Antibody side chains against a Solanoideae S-protein homolog

The starting design was an antibody Fv modelled against an S-protein homolog from Solanoideae, with loops from both its chains resting on the target. All structures and outcomes here were computed, and none was measured in an experiment. Residues are numbered sequentially along each chain.

Target: MTNASFWNPAITETFISAISQSTPLLDVHCQSRDDDLGVRTLKPGDKFDFSFHRNFLGTTHFYCNFTWGANTTTFDVYYKHESPCKYTGVIATDLYCTWLIEDYAIYLARTHTPSPQDFVFAYTWV

Starting design: VH: EVTLKESGPALVKPTQTLTLTCTFSGFSLSTDDVDAGWIRQPPGKALEWLANIRSADFKFYNPSLKNRLTISKDTSKNQVVLTMTNMDPVDTATYYCARISHPSFEVWGQGTMVTVSS VL: DIQMTQSPSSLSASVGDRVTITCLASEDISRMLAWYQQKPGKAPKLLIYAYNKLQSGVPSRFSGSGSGTDYTLTISSLQPEDFATYYCQQSANLILTFGGGTKVEIK

In silico complex, binder last:
Amino acid sequence: MTNASFWNPAITETFISAISQSTPLLDVHCQSRDDDLGVRTLKPGDKFDFSFHRNFLGTTHFYCNFTWGANTTTFDVYYKHESPCKYTGVIATDLYCTWLIEDYAIYLARTHTPSPQDFVFAYTWV
Amino acid sequence: EVTLKESGPALVKPTQTLTLTCTFSGFSLSTDDVDAGWIRQPPGKALEWLANIRSADFKFYNPSLKNRLTISKDTSKNQVVLTMTNMDPVDTATYYCARISHPSFEVWGQGTMVTVSS
Amino acid sequence: DIQMTQSPSSLSASVGDRVTITCLASEDISRMLAWYQQKPGKAPKLLIYAYNKLQSGVPSRFSGSGSGTDYTLTISSLQPEDFATYYCQQSANLILTFGGGTKVEIK
């Protein structure tokens, strides 16, 4: 266990494509004020993740754009105020946010190894 | 027009394994993918969801039954298949397959009655 | 699991009546709710999806409303063909659950 994880727990974002079609593929583009993670293209069943710690000012804010053909949506994947991926109490342990992106909606599970019952509707396509 | 038809045995003995098939018409699983599910209804009782299968081979099962259920696609036969192990008289029901859209069951088969008795 | 409680379990009404059926979820389902109609001996038929969106071919006398945990199906003027059992179903997570059903009978 690292010192940073114990005193300032890590946040891990995981994105799983459950898009039904291989064409077009899902593009995920995540960024914050200081970091641009680039576009990640996911085939059905693929996933990618990234981890970070809150900055010392507590202003850490990650948002992602999701694009699948003509479908698009953009939302906060971590923000202390207005994201479903946020700490809801005392900040003592690592936070895991797993996003399942499918044809009809995007679901969130706030656990390390989610099972189907952990996923809750979060956003829809625009 | 897409239609679905369930098929399988009308009578199953306790402890046997039930295999049901859902055959699609007006649609080809080999060229198009589909989200589908299975629902059952005991006589005179409410609907009960059993399982869904999604396009990326994601599978979700009713937790109360998950150790007994297997759902799969057989694209060569244009079918979605449900297997349910260790049948019991309380599993007597009409079994429906349905196509999923808007995470809702948009198109239903006619249903097939399965009776479990000695 | 999210439990869905429908009320009433049955009701009697006359042609032309306004009928309301309620569905209460055990937790917030974010309007991820569908309504189905089932006539005796027949498969269920989707009426409303995403809480208030009418499925193609469904008469406009059917409407849905609600938010959070509380949802309502309304039939504005009951017709003879509307005597059936109605089910709600949540899809707020990947484990789907149905309500217990509401039987609408002719008075």

Heavy-chain CDR-H2 supplied a salt bridge from R54 to target E102 and an aromatic ring, F58, that lay against target I16, A18, G45 and L100. Heavy-chain F60 met target P116, and CDR-H3 reached target Y104. The light chain covered the stretch from target P116 to F121, mainly through CDR-L3, with light-chain S30 and M32 also touching target F121. This design served as the first running best.

1. The first candidate combined heavy-chain S55E+A56M in CDR-H2, where the serine had touched target S20 and the alanine target P44. The predicted effect was strongly negative, and the starting design was kept. The antibody could no longer be placed reliably, so there were no new contacts to read. Two long side chains may have crowded a close approach to the target's loops.

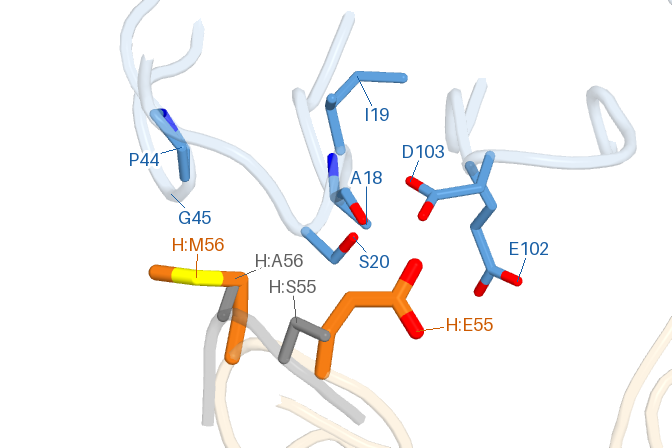
Heavy-chain S55E+A56M near target S20 and P44, with old side chains in gray, new ones in orange and target residues in blue. These views use one predicted model apiece and draw its polar contacts as dashes; the text goes by what most predictions agree on, which may be fewer bonds.

2. Heavy-chain R54Y put an aromatic ring in place of the CDR-H2 arginine that had paired with target E102. This had a large negative predicted effect and was discarded. No dependable model of the complex emerged. Tyrosine can donate a hydrogen bond but has no positive charge, so loss of the salt bridge was a likely cause.

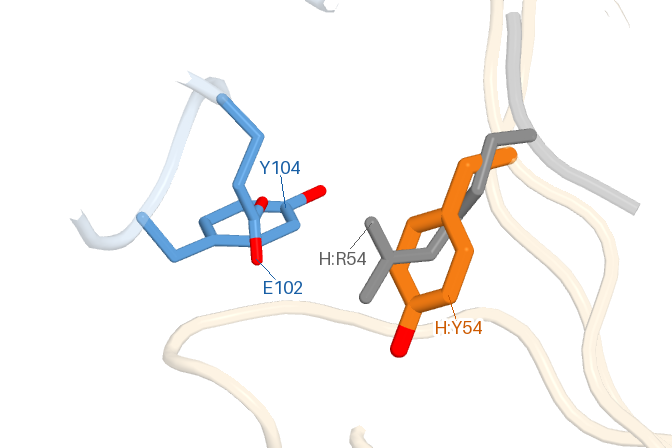
Heavy-chain R54Y with target E102 and Y104.

3. Heavy-chain A56M was next tried alone, lengthening the side chain that had rested on target P44. The predicted effect was negative, so alanine stayed. With the antibody's position uncertain, the methionine's contacts were unknown. The result suggested that this spot suited a methyl group better than a long, flexible chain, even a nonpolar one.

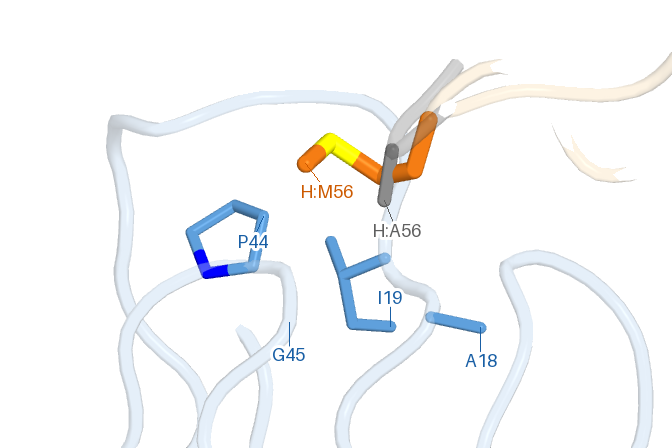
Heavy-chain A56M with target A18, I19, P44 and G45.

4. In CDR-H3, heavy-chain I100M+H102Y replaced an isoleucine whose backbone had hydrogen-bonded to target Y104 and a histidine that had only grazed that tyrosine. The pair was dropped after a strongly negative predicted effect. Its binding arrangement could not be resolved. Trading a branched side chain for a flexible one while enlarging a nearby ring may have reshaped the loop, though either replacement could have been responsible.

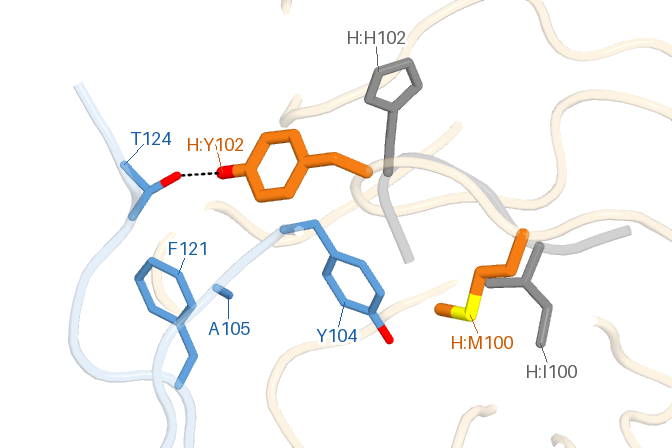
Heavy-chain I100M+H102Y with target Y104, A105, F121 and T124.

5. Heavy-chain R54S+F58Y altered both the partner of target E102 and the ring lying on target I16, A18, G45 and L100. The predicted effect was sharply negative, and neither replacement was kept. No trustworthy placement was found. Serine could not preserve the salt bridge, and the added hydroxyl may have suited the nonpolar patch poorly, but the tyrosine was never tested by itself.

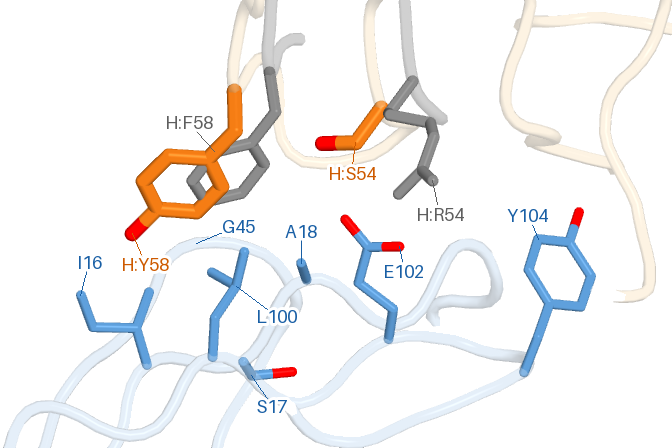
Heavy-chain R54S+F58Y with target I16, A18, G45, L100 and E102.

6. This candidate was heavy-chain S55A + light-chain I95L. The serine had contacted target S20, and the CDR-L3 isoleucine target P116 and Q117. The predicted effect was about neutral, leaving the running best unchanged. Both new residues kept the old partners, although light-chain L94 lost touch with target P116. The hydroxyl at heavy-chain position 55 seemed dispensable, unless opposing effects had cancelled.

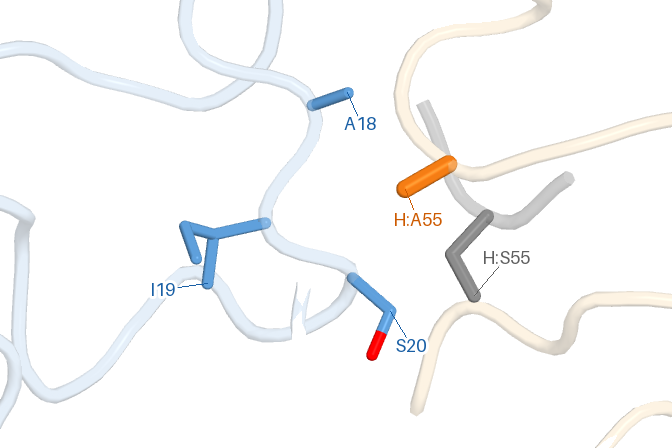
Heavy-chain S55A with target A18, I19 and S20.

7. Heavy-chain D33S+S55A changed two neighbours of target S20: a CDR-H1 aspartate that had scarcely reached it and the CDR-H2 serine that had rested against it. The predicted effect was positive, and this candidate became the running best. Heavy-chain S33 now sat against target S20 and hydrogen-bonded to its backbone, while heavy-chain A55 maintained its contact. The bond from heavy-chain I100 to target Y104 disappeared. A small, neutral serine probably approached the loop more easily than a charged aspartate, which is costly to strip of water, although D33S was not tested alone.

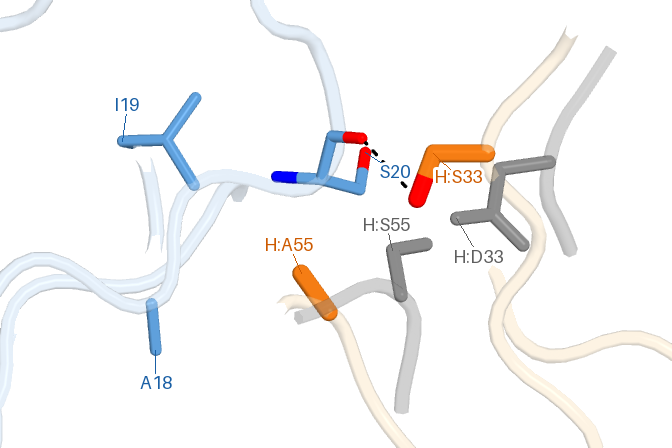
Heavy-chain D33S+S55A with target A18, I19 and S20.

8. Light-chain A92Y+L94I lay in CDR-L3. The alanine had shared a backbone hydrogen bond with target F121, and the leucine had touched target Y107 and F119. With a positive predicted effect, both replacements entered the running best. The tyrosine kept the backbone bond and added packing against target V120 and F121. The isoleucine contacted target P116 and F119 and formed a backbone-to-backbone bond with the latter. Light-chain N93 also gained a hydrogen bond to the backbone of target Q117, and light-chain I95 a contact with target P116. Together, a broad ring and a β-branched residue, which favors an extended backbone, may have aligned the loop with this stretch of the target.

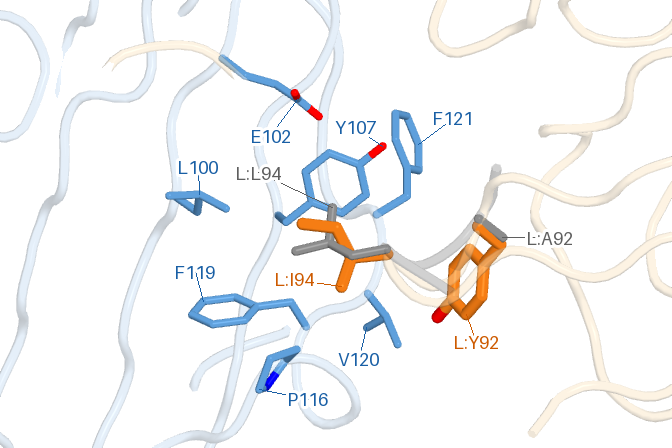
Light-chain A92Y+L94I with target Y107, P116, F119, V120 and F121.

9. Heavy-chain D32S removed a charge from a CDR-H1 position that had no consistent contact with the target. The predicted effect was essentially nil, and the replacement was not carried forward. Serine found no steady partner either, which suggested that removing an acid from this loop mattered little away from the contact surface.

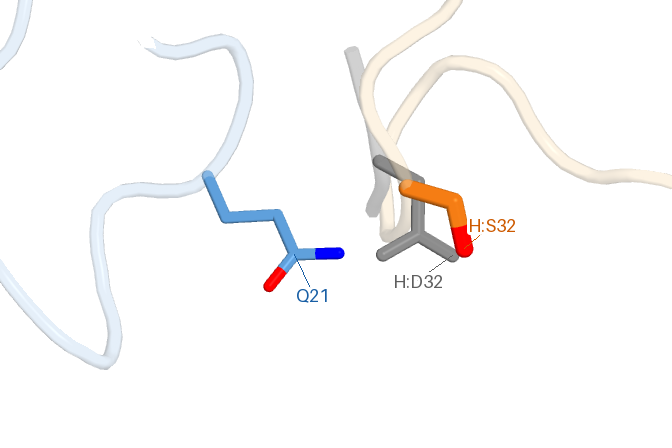
Heavy-chain D32S with target Q21.

10. Heavy-chain S33D + light-chain Y92V restored aspartate where serine had touched target S20, and shrank the tyrosine that had covered target V120 and F121 and bonded to the latter's backbone. A large negative predicted effect left the running best in place. The modelled complex was too uncertain to interpret. The returning charge, the missing ring or both could have accounted for the decline.

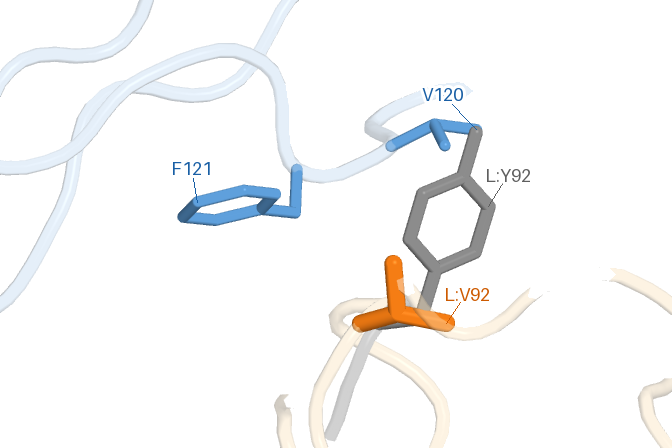
Light-chain Y92V with target V120 and F121.

11. Heavy-chain S101L + light-chain N93D enlarged a CDR-H3 serine that had lightly brushed target Y104 and replaced the asparagine bonded to the backbone of target Q117. The predicted effect was strongly negative, and both were set aside. No reliable arrangement remained. Charged aspartate cannot donate a side-chain hydrogen bond as asparagine can, and leucine may have crowded CDR-H3, but these possibilities were not separated.

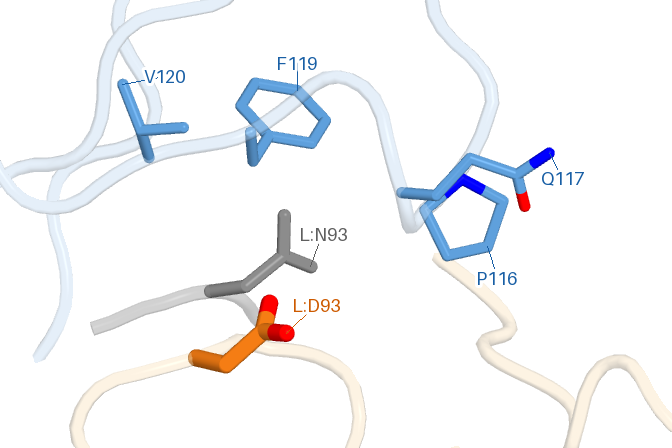
Light-chain N93D with target P116, Q117, F119 and V120.

12. Light-chain Y92V+I94L exchanged the tyrosine on target V120 and F121 and the isoleucine on target P116 and F119, each of which had also made a backbone hydrogen bond. Here the predicted effect was negative, and the running best stood. Valine kept the bond to target F121 without the ring's packing. Leucine touched target Y107 and F119 but lacked the backbone bond. Light-chain N93 lost its bond to target Q117 and heavy-chain A56 its contact with target P44, although heavy-chain S33 recovered a bond to target S20 that had lapsed. The pair probably loosened the fit along CDR-L3.

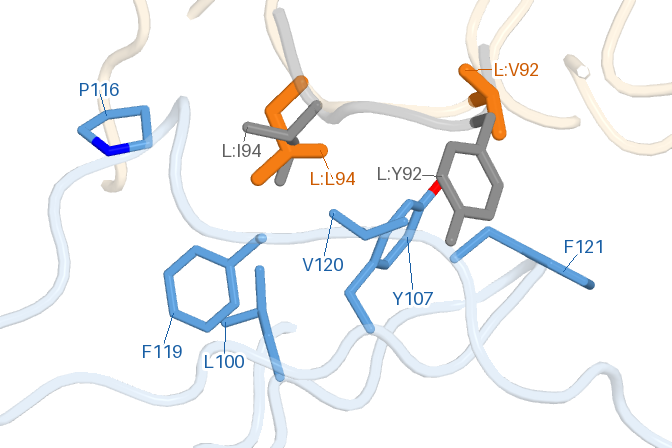
Light-chain Y92V+I94L with target Y107, P116, F119, V120 and F121.

13. Heavy-chain A56L+I100M replaced the alanine against target P44 and the isoleucine that by now only skimmed target Y104. The predicted effect was negative by a wide margin, and neither was adopted. Both residues kept their predecessors' contacts, and heavy-chain D35 even gained a hydrogen bond to target Y104, so the contacts did not explain the result. It did agree with earlier candidates carrying a larger residue at heavy-chain 56 or methionine at heavy-chain 100.

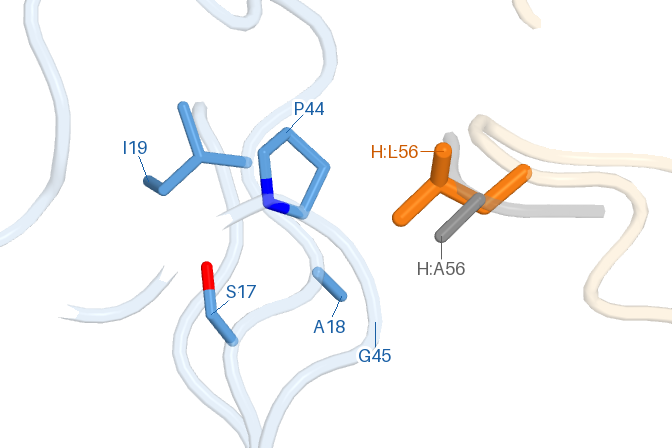
Heavy-chain A56L with target A18, I19, P44 and G45.

14. Light-chain I95L, on its own, moved the branch point of the side chain lying against target P116 and Q117. Its predicted effect was positive, making this the new running best. Leucine touched the same residues, so the contacts offered no explanation. The replacement had been part of a neutral pair in candidate 6, and its value may have depended on the neighbouring CDR-L3 replacements adopted since.

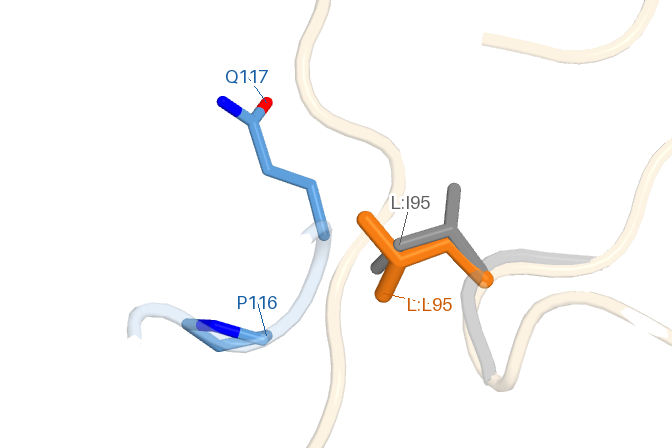
Light-chain I95L with target P116 and Q117.

15. Heavy-chain R54G + light-chain L95E removed the side chain paired with target E102 and put an acid where leucine had met target P116 and Q117. The predicted effect was heavily negative, and the candidate was rejected. The antibody had no convincing position on the target. Loss of the salt bridge was again a plausible cause, perhaps compounded by a charge facing the nonpolar proline ring.

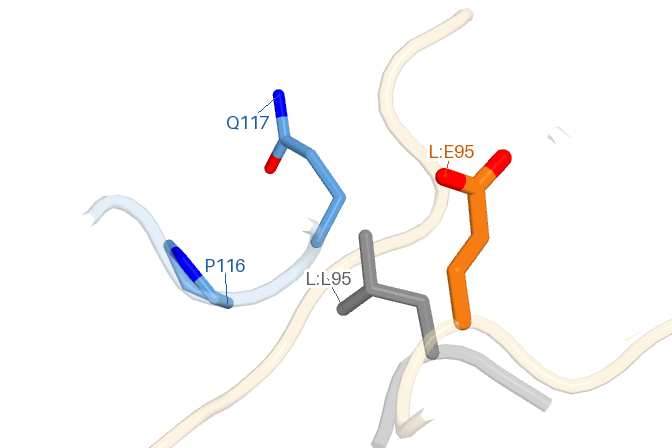
Light-chain L95E with target P116 and Q117.

The best design overall was candidate 14, carrying heavy-chain D33S+S55A and light-chain A92Y+L94I+I95L. Relative to the start, the predicted effect was strongly positive, although confidence in the modelled interface was only moderate.

Final design: VH: EVTLKESGPALVKPTQTLTLTCTFSGFSLSTDSVDAGWIRQPPGKALEWLANIRAADFKFYNPSLKNRLTISKDTSKNQVVLTMTNMDPVDTATYYCARISHPSFEVWGQGTMVTVSS VL: DIQMTQSPSSLSASVGDRVTITCLASEDISRMLAWYQQKPGKAPKLLIYAYNKLQSGVPSRFSGSGSGTDYTLTISSLQPEDFATYYCQQSYNILLTFGGGTKVEIK

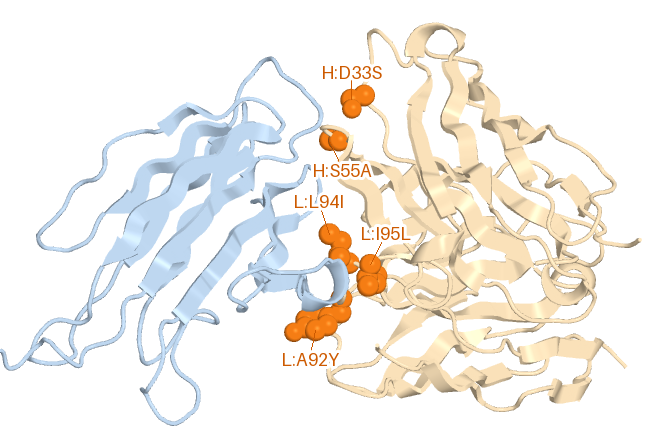
The whole final complex, with the target in pale blue, the binder in pale orange and side chains that differ from the start as orange spheres.

On the heavy chain, the predictions favored keeping R54 opposite target E102, with small, uncharged residues at 33, 55 and 56 beside target S20 and P44. Heavy-chain F58 covered the nonpolar patch around target I16 and L100, while heavy-chain F60 and P103 met target P116 and Y104, respectively, though none of these three was probed alone.

On the light chain, the predictions favored a CDR-L3 that combined backbone hydrogen bonds with nonpolar packing. That meant aromatic Y92 over target V120 and F121, the N93 amide at the backbone of target Q117, β-branched I94 against target Y107 and F119, and L95 on target P116 and Q117. The evidence for light-chain Y92 and I94 came only from paired replacements.

The clearest things to avoid were giving up heavy-chain R54 and enlarging heavy-chain A56. The predictions also disfavored candidates with acids at heavy-chain 33 or 55 or light-chain 93 or 95, or with methionine or bulkier residues in the altered part of CDR-H3, but those replacements always came with another, so their individual costs remained uncertain.